# Tuning an antibody Fv against a bacterial Cro/CI-family regulator

The surface this antibody covers is a short helix and the basic loop that follows it, along with part of the N-terminal segment, on a bacterial transcription regulator related to the Cro/CI family. Structures and outcomes here are all computed rather than measured, with each effect taken from a comparison of modelled interfaces.

Target sequence: MPVDEPHRVLCHLDDLLERRGMTLAALADAVGVTVVNLSVLKNNRAKAVRFSTLTAICEALDCAVGELFTIAPE

Starting Fv: VH: QVQLQESGPGLVKPSETLSLTCTVSGGSISEDVWSWIRQPPGKGLEWIGYIQDSGDTNYNPSLKSRVTISVDTAKNQFSLNLNSVTAADTAVYYCARSLTNYFDGEEVELGFDVWGQGTPVTVSS VL: DIVMTQSPLSLPVTPGEPASMSCRSSQSLLSPSNSNDADWYLQKPGQSPQLLIYLNDVRHSGVSDRFSGSGSGTNFTLKISRVEAEDVGVYYCMQERPYLFTFGPGTKVDIK

Backbone model:
């Protein structure tokens, strides 16, 4: 029995940034976090996201939460 | 400026336990994530496992049955025990600190930004 | 599990020239989508490894901007814009997934 299992949450931040013509640095400024923090999220290294951070990101990108995150197939 | 130094015997007999200690200076062991990594002669790097300040450990599945990593916060040290060694365990052993990032209430382990100088260990009769 | 390969295994260079090397990971059927980036380390002769690049393209503090990383998914590249003599050594890529760090076999960079 595995003790810890990986997740299948996929972050689509890169695609949304391209669609909006926005850089990662510009998003970091708009949300009030570091570029490294957004890179952590972009690369599926984040363990959690606060709902306030999620709100700020989605408002800055003008997107729904379901556009930012999906569940990858097995 | 965090510095790491490995110590322990350089020669271990087959079937015995390899025991190494990493001493941390210039920082507190209770604030970071600490790893052991090894490099067999002429070969690449192999991650052994890490320990967090909580005492929680994670080990490379290939070694998990033989590995114990522990921490002694009073001495600012963490240690590696590798049981039942063979010649295949001959390597330079490094301790290392994880580069960490704090994201939304969770510590994220990224890469190894501080390394000890390495200590060679030979497994031989 | 993840198998990392690196190409080339040996890379002779001349100071002042650019250099490029690559790293490729296998897909794991047991861990889909968890590893989208690679780290890069340099081990100079007789020294411990040192971190160059993490999160695919983020330079570690104090690393020269001559080094850049790129790639995604399973294919990653490290570039040196102008090689210096101090850049000789073995370059390792590493990929992380929950509770497992896997290094590539290394690319040895030597002066011609």
């Amino acid at each position: 029995m595995p003790v810890d299992e990986p997740h299948r949450v996929l972050c689509h931040l890169d695609d949304l940034l391209e669609r909006r013509g926005m850089t990662l640095a510009a998003l970091a400024d708009a949300v009030g976090v570091t570029v490294v923090n957004l890179s952590v999220l972009k690369n599926n290294r984040a363990k959690a996201v606060r709902f306030s951070t999620l709100t700020a990101i989605c408002e800055a990108l003008d997107c729904a939460v379901g556009e930012l995150f999906t569940i990858a197939p097995e | 400026q965090v510095q790491l130094q490995e110590s322990g015997p350089g020669l271990v007999k087959p079937s015995e336990t390899l025991s190494l200690t990493c001493t941390v200076s210039g920082g507190s062991i209770s604030e970071d994530v600490w790893s052991w990594i090894r490099q067999p002669p002429g070969k690449g790097l192999e991650w052994i496992g890490y320990i967090q300040d909580s005492g929680d450990t994670n080990y490379n599945p290939s070694l998990k049955s033989r590995v114990t990593i522990s921490v002694d916060t009073a001495k600012n040290q963490f240690s590696l025990n590798l049981n039942s060694v063979t010649a295949a365990d001959t390597a330079v052993y490094y301790c290392a600190r994880s580069l960490t990032n704090y994201f939304d209430g969770e510590e994220v382990e990224l890469g190894f930004d501080v390394w000890g100088q390495g200590t060679p260990v030979t497994v031989s009769s | 599990d993840i198998v990392m390969t690196q190409s080339p295994l040996s890379l002779p260079v001349t100071p002042g020239e650019p250099a490029s090397m690559s790293c490729r990971s296998s897909q794991s059927l047991l861990s889909p989508s968890n590893s989208n980036d690679a780290d890069w380390y340099l081990q100079k002769p007789g020294q411990s490894p040192q971190l160059l690049i993490y999160l695919n393209d983020v330079r570690h503090s104090g690393v020269s901007d001559r080094f850049s990383g790129s790639g995604s998914g399973t294919n990653f590249t490290l570039k040196i814009s102008r090689v210096e003599a101090e850049d000789v050594g073995v370059y390792y890529c590493m990929q992380e997934r929950p509770y497992l760090f896997t290094f590539g076999p290394g690319t040895k960079v030597d002066i011609k």

Numbering runs sequentially along each chain and follows no antibody scheme. Initially, CDR-H3 lies along the target from Asn37 to Thr53, while the light chain meets the region around target Asn43 and Arg45 and the N-terminal segment. Each variant is compared with the parent sequence, meaning the best design so far.

## Variant 1

Heavy-chain V108I with light-chain E96D/Y99S gives higher predicted affinity. In CDR-H3, Ile108 keeps the valine's contacts with target Val40 and Arg45 and also reaches Lys47, so its extra carbon may add useful packing. In CDR-L3, the shorter Asp96 preserves the salt bridge to target Arg45, while Ser99 gives up the tyrosine's contact with target Asp4. All three substitutions enter the parent sequence.

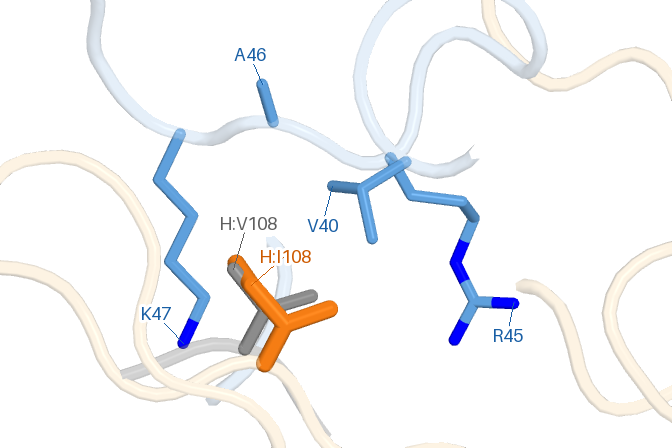
Heavy-chain V108I beside target Val40, Arg45 and Lys47, with the old side chain gray, the new one orange and target residues blue. Only one of the repeated predictions is pictured each time, with dashes for its possible hydrogen bonds; the discussion ignores those that don't recur across predictions.

## Variant 2

With heavy-chain E109L and light-chain R97H/S99D, predicted binding is unchanged. Heavy-chain Leu109 loses the salt bridge to target Lys47 but retains the backbone hydrogen bond to Arg45, suggesting that this charge pair is dispensable. Neither new CDR-L3 residue holds a steady contact. The parent stays.

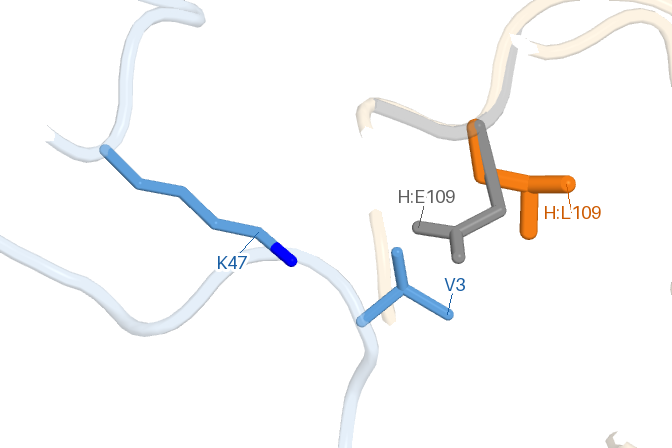
Heavy-chain E109L with target Val3 and Lys47.

## Variant 3

Heavy-chain F103V/D104Q/L110D is predicted to be strongly deleterious, and the complex cannot be placed reliably. In the parent, heavy-chain Phe103 rests against target Asn37, Ala46 and Val49, while Asp104 pairs with target Arg50 and hydrogen-bonds to its backbone and to Thr53. Shrinking the ring and neutralizing the acid plausibly undermine this anchor. Heavy-chain Leu110 only grazes the target. Nothing is kept.

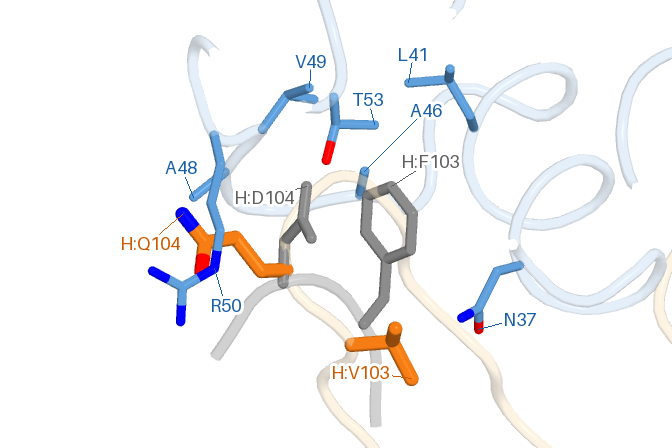
Heavy-chain F103V/D104Q laid onto the parent's pose, near target Asn37, Val49, Arg50 and Thr53.

## Variant 4

Predicted binding is improved by heavy-chain D56V/Y102T with light-chain N34A/N56K. In CDR-L2, Lys56 hydrogen-bonds to target Asn43 just as asparagine does, and the other three positions make little or no contact. Elsewhere, heavy-chain Asn101 gains packing on target Val36 and light-chain Ser35 gains a hydrogen bond to Arg45, while heavy-chain Glu109 loses its own. No single contact explains the gain, and all four substitutions carry forward.

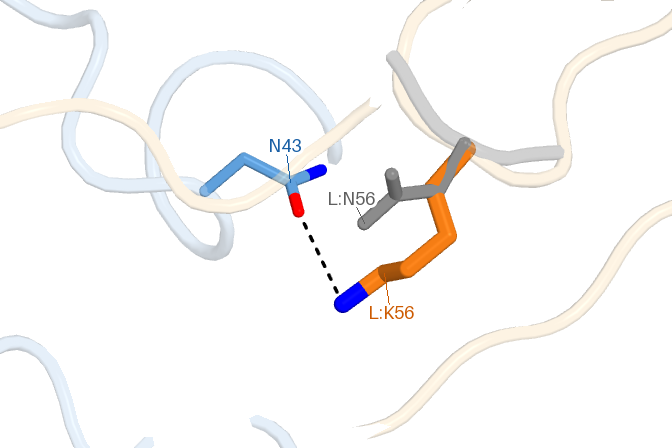
Light-chain N56K beside target Asn43.

## Variant 5

Heavy-chain I108T plus light-chain S31P/L55M is predicted to be neutral. Light-chain Met55 covers target Ser39 and Val40 as leucine does. In CDR-L1, Pro31 adds packing against target His7, Arg8, Leu10 and Asn44, but neighboring Ser33 releases His7, and heavy-chain Thr108 no longer reaches target Lys47. Gains and losses may cancel, and the parent is retained.

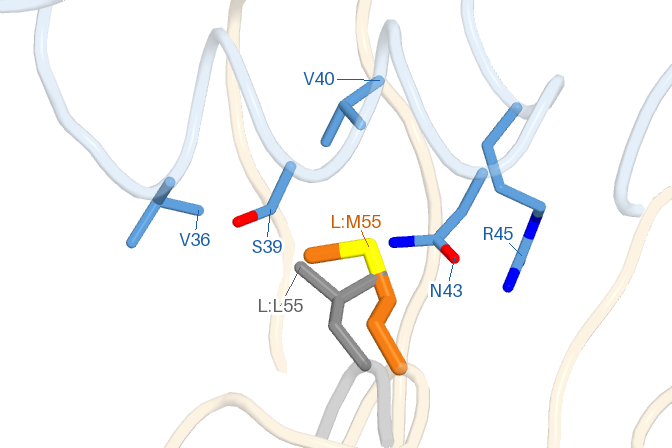
Light-chain L55M near target Ser39 and Val40.

## Variant 6

Light-chain S33I/S35R/L55H sharply lowers predicted affinity, leaving no trustworthy binding arrangement. The parent's two CDR-L1 serines hydrogen-bond to the backbone of target His7 and to Arg45. Arginine at light-chain 35 would bring positive charge close to target Arg45, and histidine at 55 would put a polar ring against Val40. Either could contribute, and the set is dropped.

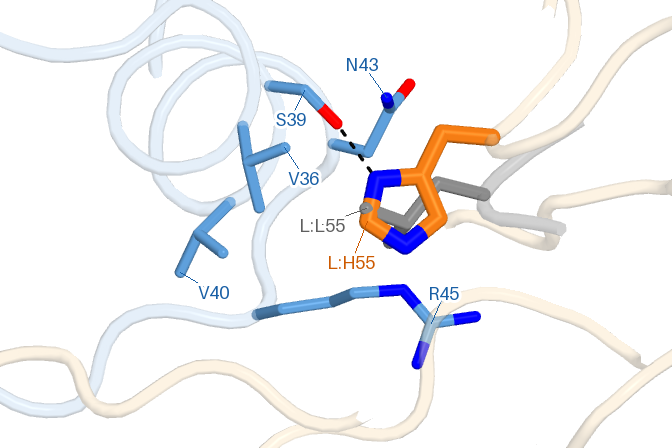
Light-chain L55H among target Ser39, Val40, Asn43 and Arg45.

## Variant 7

For heavy-chain F103W with light-chain S33R/L55I/D96E, predicted binding is greatly reduced and the docking is uncertain. Tryptophan may be too large for the site that heavy-chain Phe103 occupies at target Asn37, Leu41 and Ala46. Light-chain Arg33 could crowd target His7, and Ile55 changes the shape presented to Val40. Light-chain Glu96 is a less likely cause, since it pairs with target Arg45 in the starting design. The parent stands.

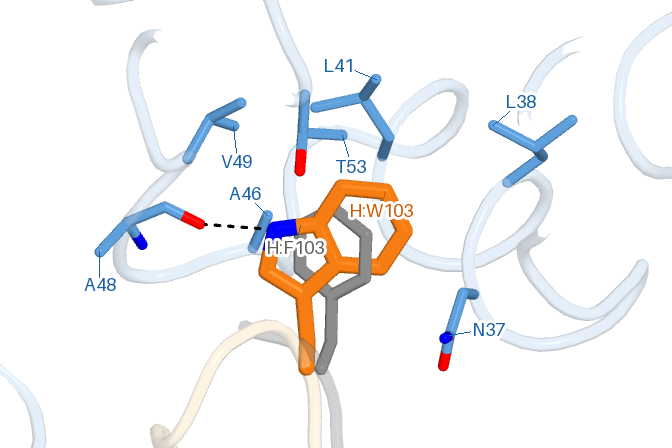
Heavy-chain F103W near target Asn37, Leu41, Ala46 and Val49.

## Variant 8

Predicted affinity is lower with heavy-chain N101T/D104G and light-chain L55Y. Heavy-chain Thr101 preserves the contacts with target Val36 and Asn37, and light-chain Tyr55 extends its packing to Asn43 and Arg45. Heavy-chain Gly104, however, loses the salt bridge and both hydrogen bonds at target Arg50 and Thr53. That loss probably outweighs the added packing, though light-chain Ser33 also lets go of target His7. The variant is discarded.

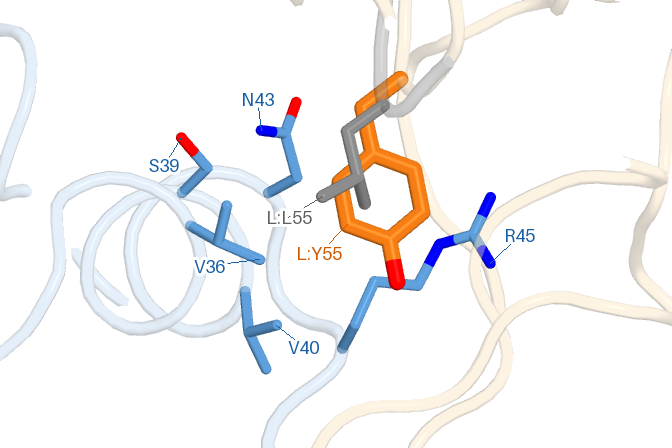
Light-chain L55Y with target Ser39, Val40, Asn43 and Arg45.

## Variant 9

Heavy-chain G105L with light-chain Y54W/K56R brings a large drop in predicted affinity, with no dependable model of the complex. Heavy-chain Gly105 directly follows Asp104 and may allow a loop shape that leucine disfavors. On the light chain, framework Tyr54 only brushes target Val36, and Lys56 bonds to target Asn43. All three replacements add bulk, but the cause is unresolved and none is kept.

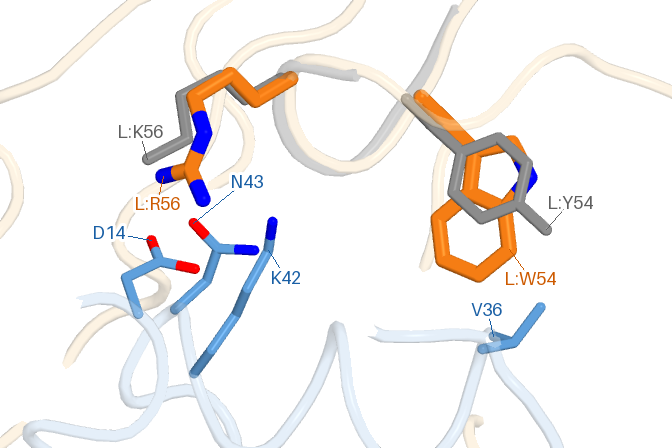
Light-chain Y54W/K56R laid onto the parent's pose, near target Val36, Lys42 and Asn43.

## Variant 10

Light-chain S35Q/K56Y/V58N is predicted to be highly deleterious, and its position on the target is uncertain. It replaces the light-chain hydrogen-bond partners of target Arg45 and Asn43 with bulkier groups that may fit poorly. It also makes light-chain 58 polar, where valine lightly touches target Val36 and Ser39. The parent is unaltered.

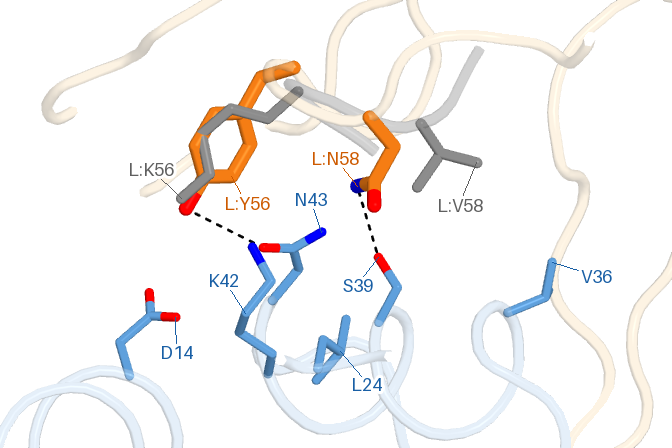
Light-chain K56Y/V58N near target Val36, Ser39, Lys42 and Asn43.

## Variant 11

With heavy-chain N101F/F103L/D104E and light-chain Y54F, predicted binding is much reduced. The antibody shifts on the target. Heavy-chain Phe101 cannot hydrogen-bond to target Asn37, and Leu103 trades the ring's contacts for Val40 alone. Heavy-chain Glu104 keeps the salt bridge to target Arg50 but loses the bonds to its backbone and Thr53, suggesting that length matters as well as charge. Light-chain Phe54 makes no steady contact. None carries forward.

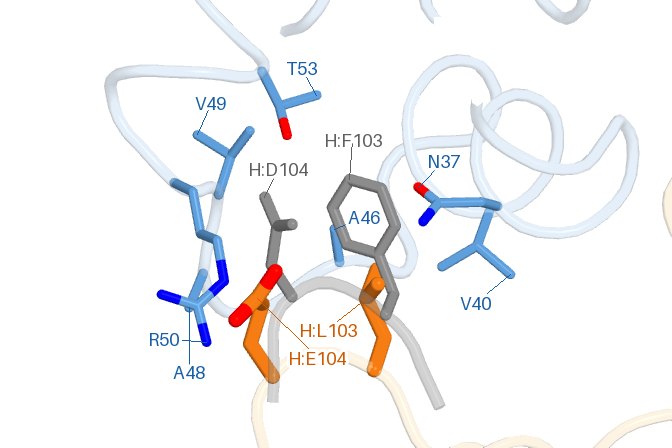
Heavy-chain F103L/D104E with target Asn37, Val40, Arg50 and Thr53.

## Variant 12

Heavy-chain S98I/N101T with light-chain V58L is predicted to be beneficial. Heavy-chain Thr101 maintains the hydrogen bond to target Asn37 and the packing on Val36, which the longer light-chain Leu58 now also covers. Heavy-chain Ile98 has no steady contact but might influence the shape of CDR-H3: Thr102 and Glu109 gain backbone hydrogen bonds to target Asn37 and Arg45, respectively. Light-chain Ser35 loses its bond to Arg45. This becomes the parent sequence.

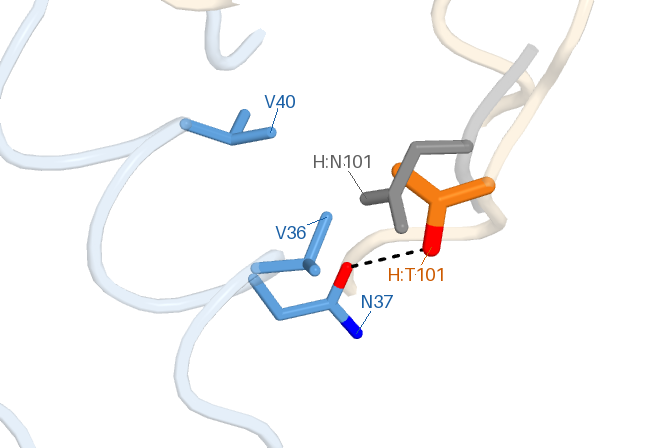
Heavy-chain N101T beside target Val36, Asn37 and Val40.

## Variant 13

Heavy-chain F103L with light-chain Y54F/L55N reduces predicted binding. Heavy-chain Phe103 spans target Asn37, Val40, Leu41, Ala46 and Val49, whereas leucine reaches only Asn37. Light-chain Asn55 swaps nonpolar packing for hydrogen bonds to target Ser39, Asn43 and Arg45, and Phe54 settles against Val36. The new contacts apparently fail to repay the lost hydrophobic burial, so the parent remains.

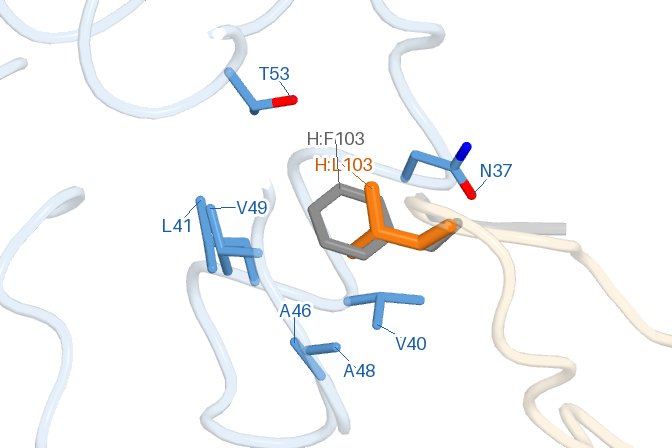
Heavy-chain F103L near target Asn37, Val40, Leu41, Ala46 and Val49.

## Variant 14

Predicted affinity is higher for heavy-chain E106V with light-chain S33G/P98R. Heavy-chain Val106 still packs against target Lys47, perhaps because lysine's aliphatic stem suits a nonpolar partner. Light-chain Arg98 gains contact with target Pro6, while Gly33 gives up the hydrogen bond to the His7 backbone. Heavy-chain Glu107 also loses its backbone bond to target Lys47, so the contacts explain the gain poorly. All three substitutions are adopted.

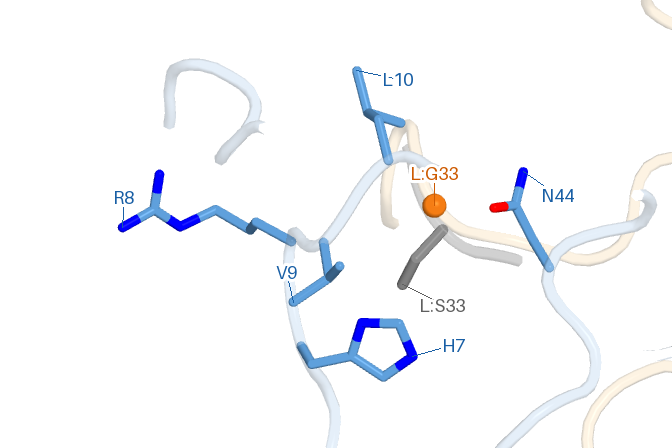
Light-chain S33G near target His7, Val9, Leu10 and Asn44.

## Variant 15

Heavy-chain D104W with light-chain N36S/L58T leaves predicted affinity far lower, without a credible bound arrangement. Tryptophan cannot reproduce the compact carboxylate that heavy-chain Asp104 presents to the target's Arg50 backbone and Thr53, a likely source of the loss. Light-chain Asn36 bonds to target Asn43 through its backbone, which serine could in principle preserve, while Thr58 offers Val36 less nonpolar surface. The set is rejected.

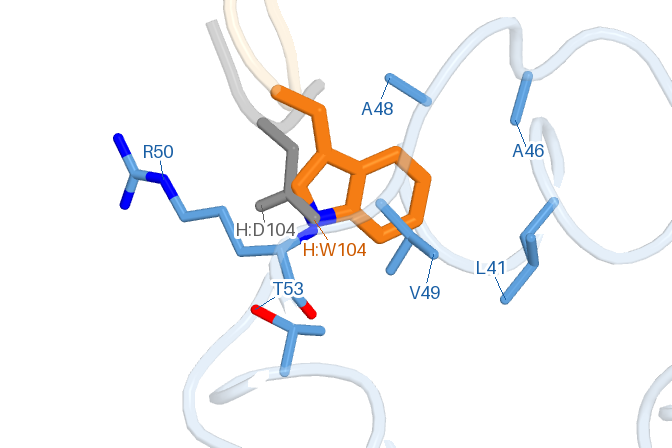
Heavy-chain D104W near target Val49, Arg50 and Thr53.

## Variant 16

Heavy-chain S30G/E107R with light-chain S31E leaves predicted binding essentially unchanged. Heavy-chain 107 only skims target Lys47 with either charge, which may explain why the reversal is tolerated. Heavy-chain Gly30 and light-chain Glu31 make no steady contact. A few contacts appear elsewhere without net benefit, and the parent is kept.

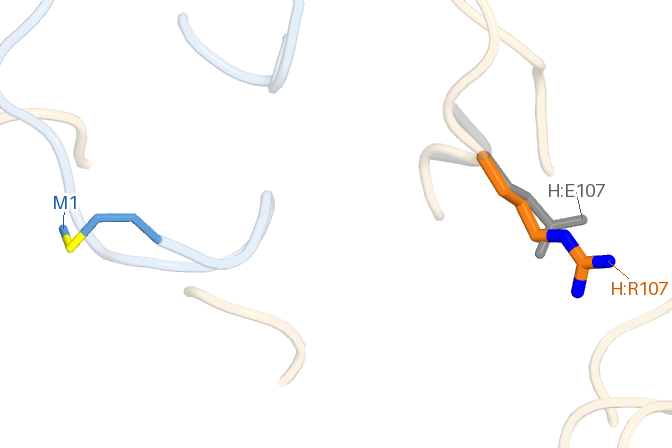
Heavy-chain E107R with target Met1.

## Variant 17

With heavy-chain D53P/T102I/E109P, predicted binding is improved. Heavy-chain Ile102 and Pro109 retain their backbone hydrogen bonds to target Asn37 and Arg45. Pro109 also packs against target Met1, as heavy-chain Val33 and Tyr50 now do, while Val106 reaches target Pro2. Pro53 in CDR-H2 has no steady contact. Cradling the target's N-terminus may account for the gain, and the prolines may stiffen their loops. All three are kept.

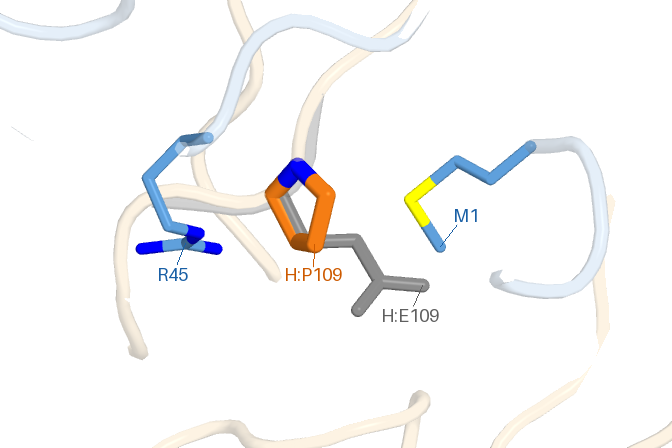
Heavy-chain E109P with target Met1 and Arg45.

## The resulting design

Variant 17 is the best overall, with much higher predicted affinity than the starting Fv and a confidently modelled interface. It combines the substitutions from variants 1, 4, 12, 14 and 17.

Final Fv: VH: QVQLQESGPGLVKPSETLSLTCTVSGGSISEDVWSWIRQPPGKGLEWIGYIQPSGVTNYNPSLKSRVTISVDTAKNQFSLNLNSVTAADTAVYYCARILTTIFDGVEIPLGFDVWGQGTPVTVSS VL: DIVMTQSPLSLPVTPGEPASMSCRSSQSLLSPGASNDADWYLQKPGQSPQLLIYLKDLRHSGVSDRFSGSGSGTNFTLKISRVEAEDVGVYYCMQDRRSLFTFGPGTKVDIK

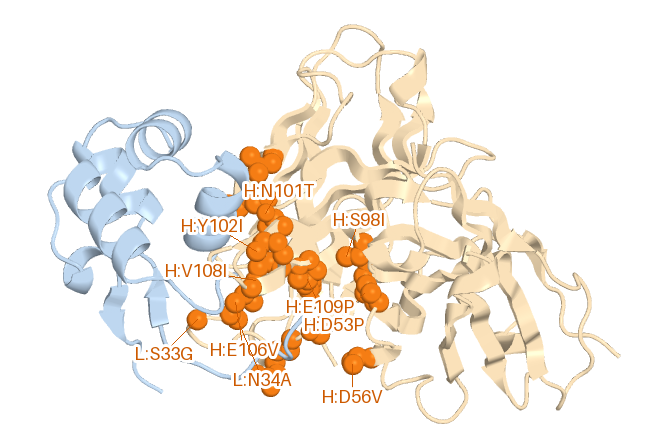
The final complex, with the target pale blue, the binder pale orange and side chains that differ from the start as orange spheres.

## What this target wants from a binder

The predictions favor a CDR-H3 anchored by heavy-chain Phe103 and Asp104: a phenyl ring on the patch formed by target Val40, Leu41, Ala46 and Val49, then a short acid at Arg50 and Thr53. Every variant altering either has lower predicted affinity, although substitutions always come in groups, so individual effects are inferred.

Around the target's short helix, the models favor a small hydrogen-bonding residue at heavy-chain 101 for Asn37, and aliphatic side chains at heavy-chain 108 and light-chain 55 and 58 for Val36 and Val40. Light-chain 55 appears to accept leucine or methionine. Light-chain Asp37 and Asp96 balance the charge of target Arg45, and light-chain Lys56 hydrogen-bonds to Asn43.

Acids seem unnecessary at heavy-chain 106, 107 and 109, despite nearby target Lys47. Valine at 106 and proline at 109 pack against the target's N-terminus, though contacts with a potentially mobile chain end deserve caution.

The predictions argue against resizing the anchor pair, putting polar or aromatic groups at light-chain 55, and adding bulk at heavy-chain 105 or light-chain 33 and 35.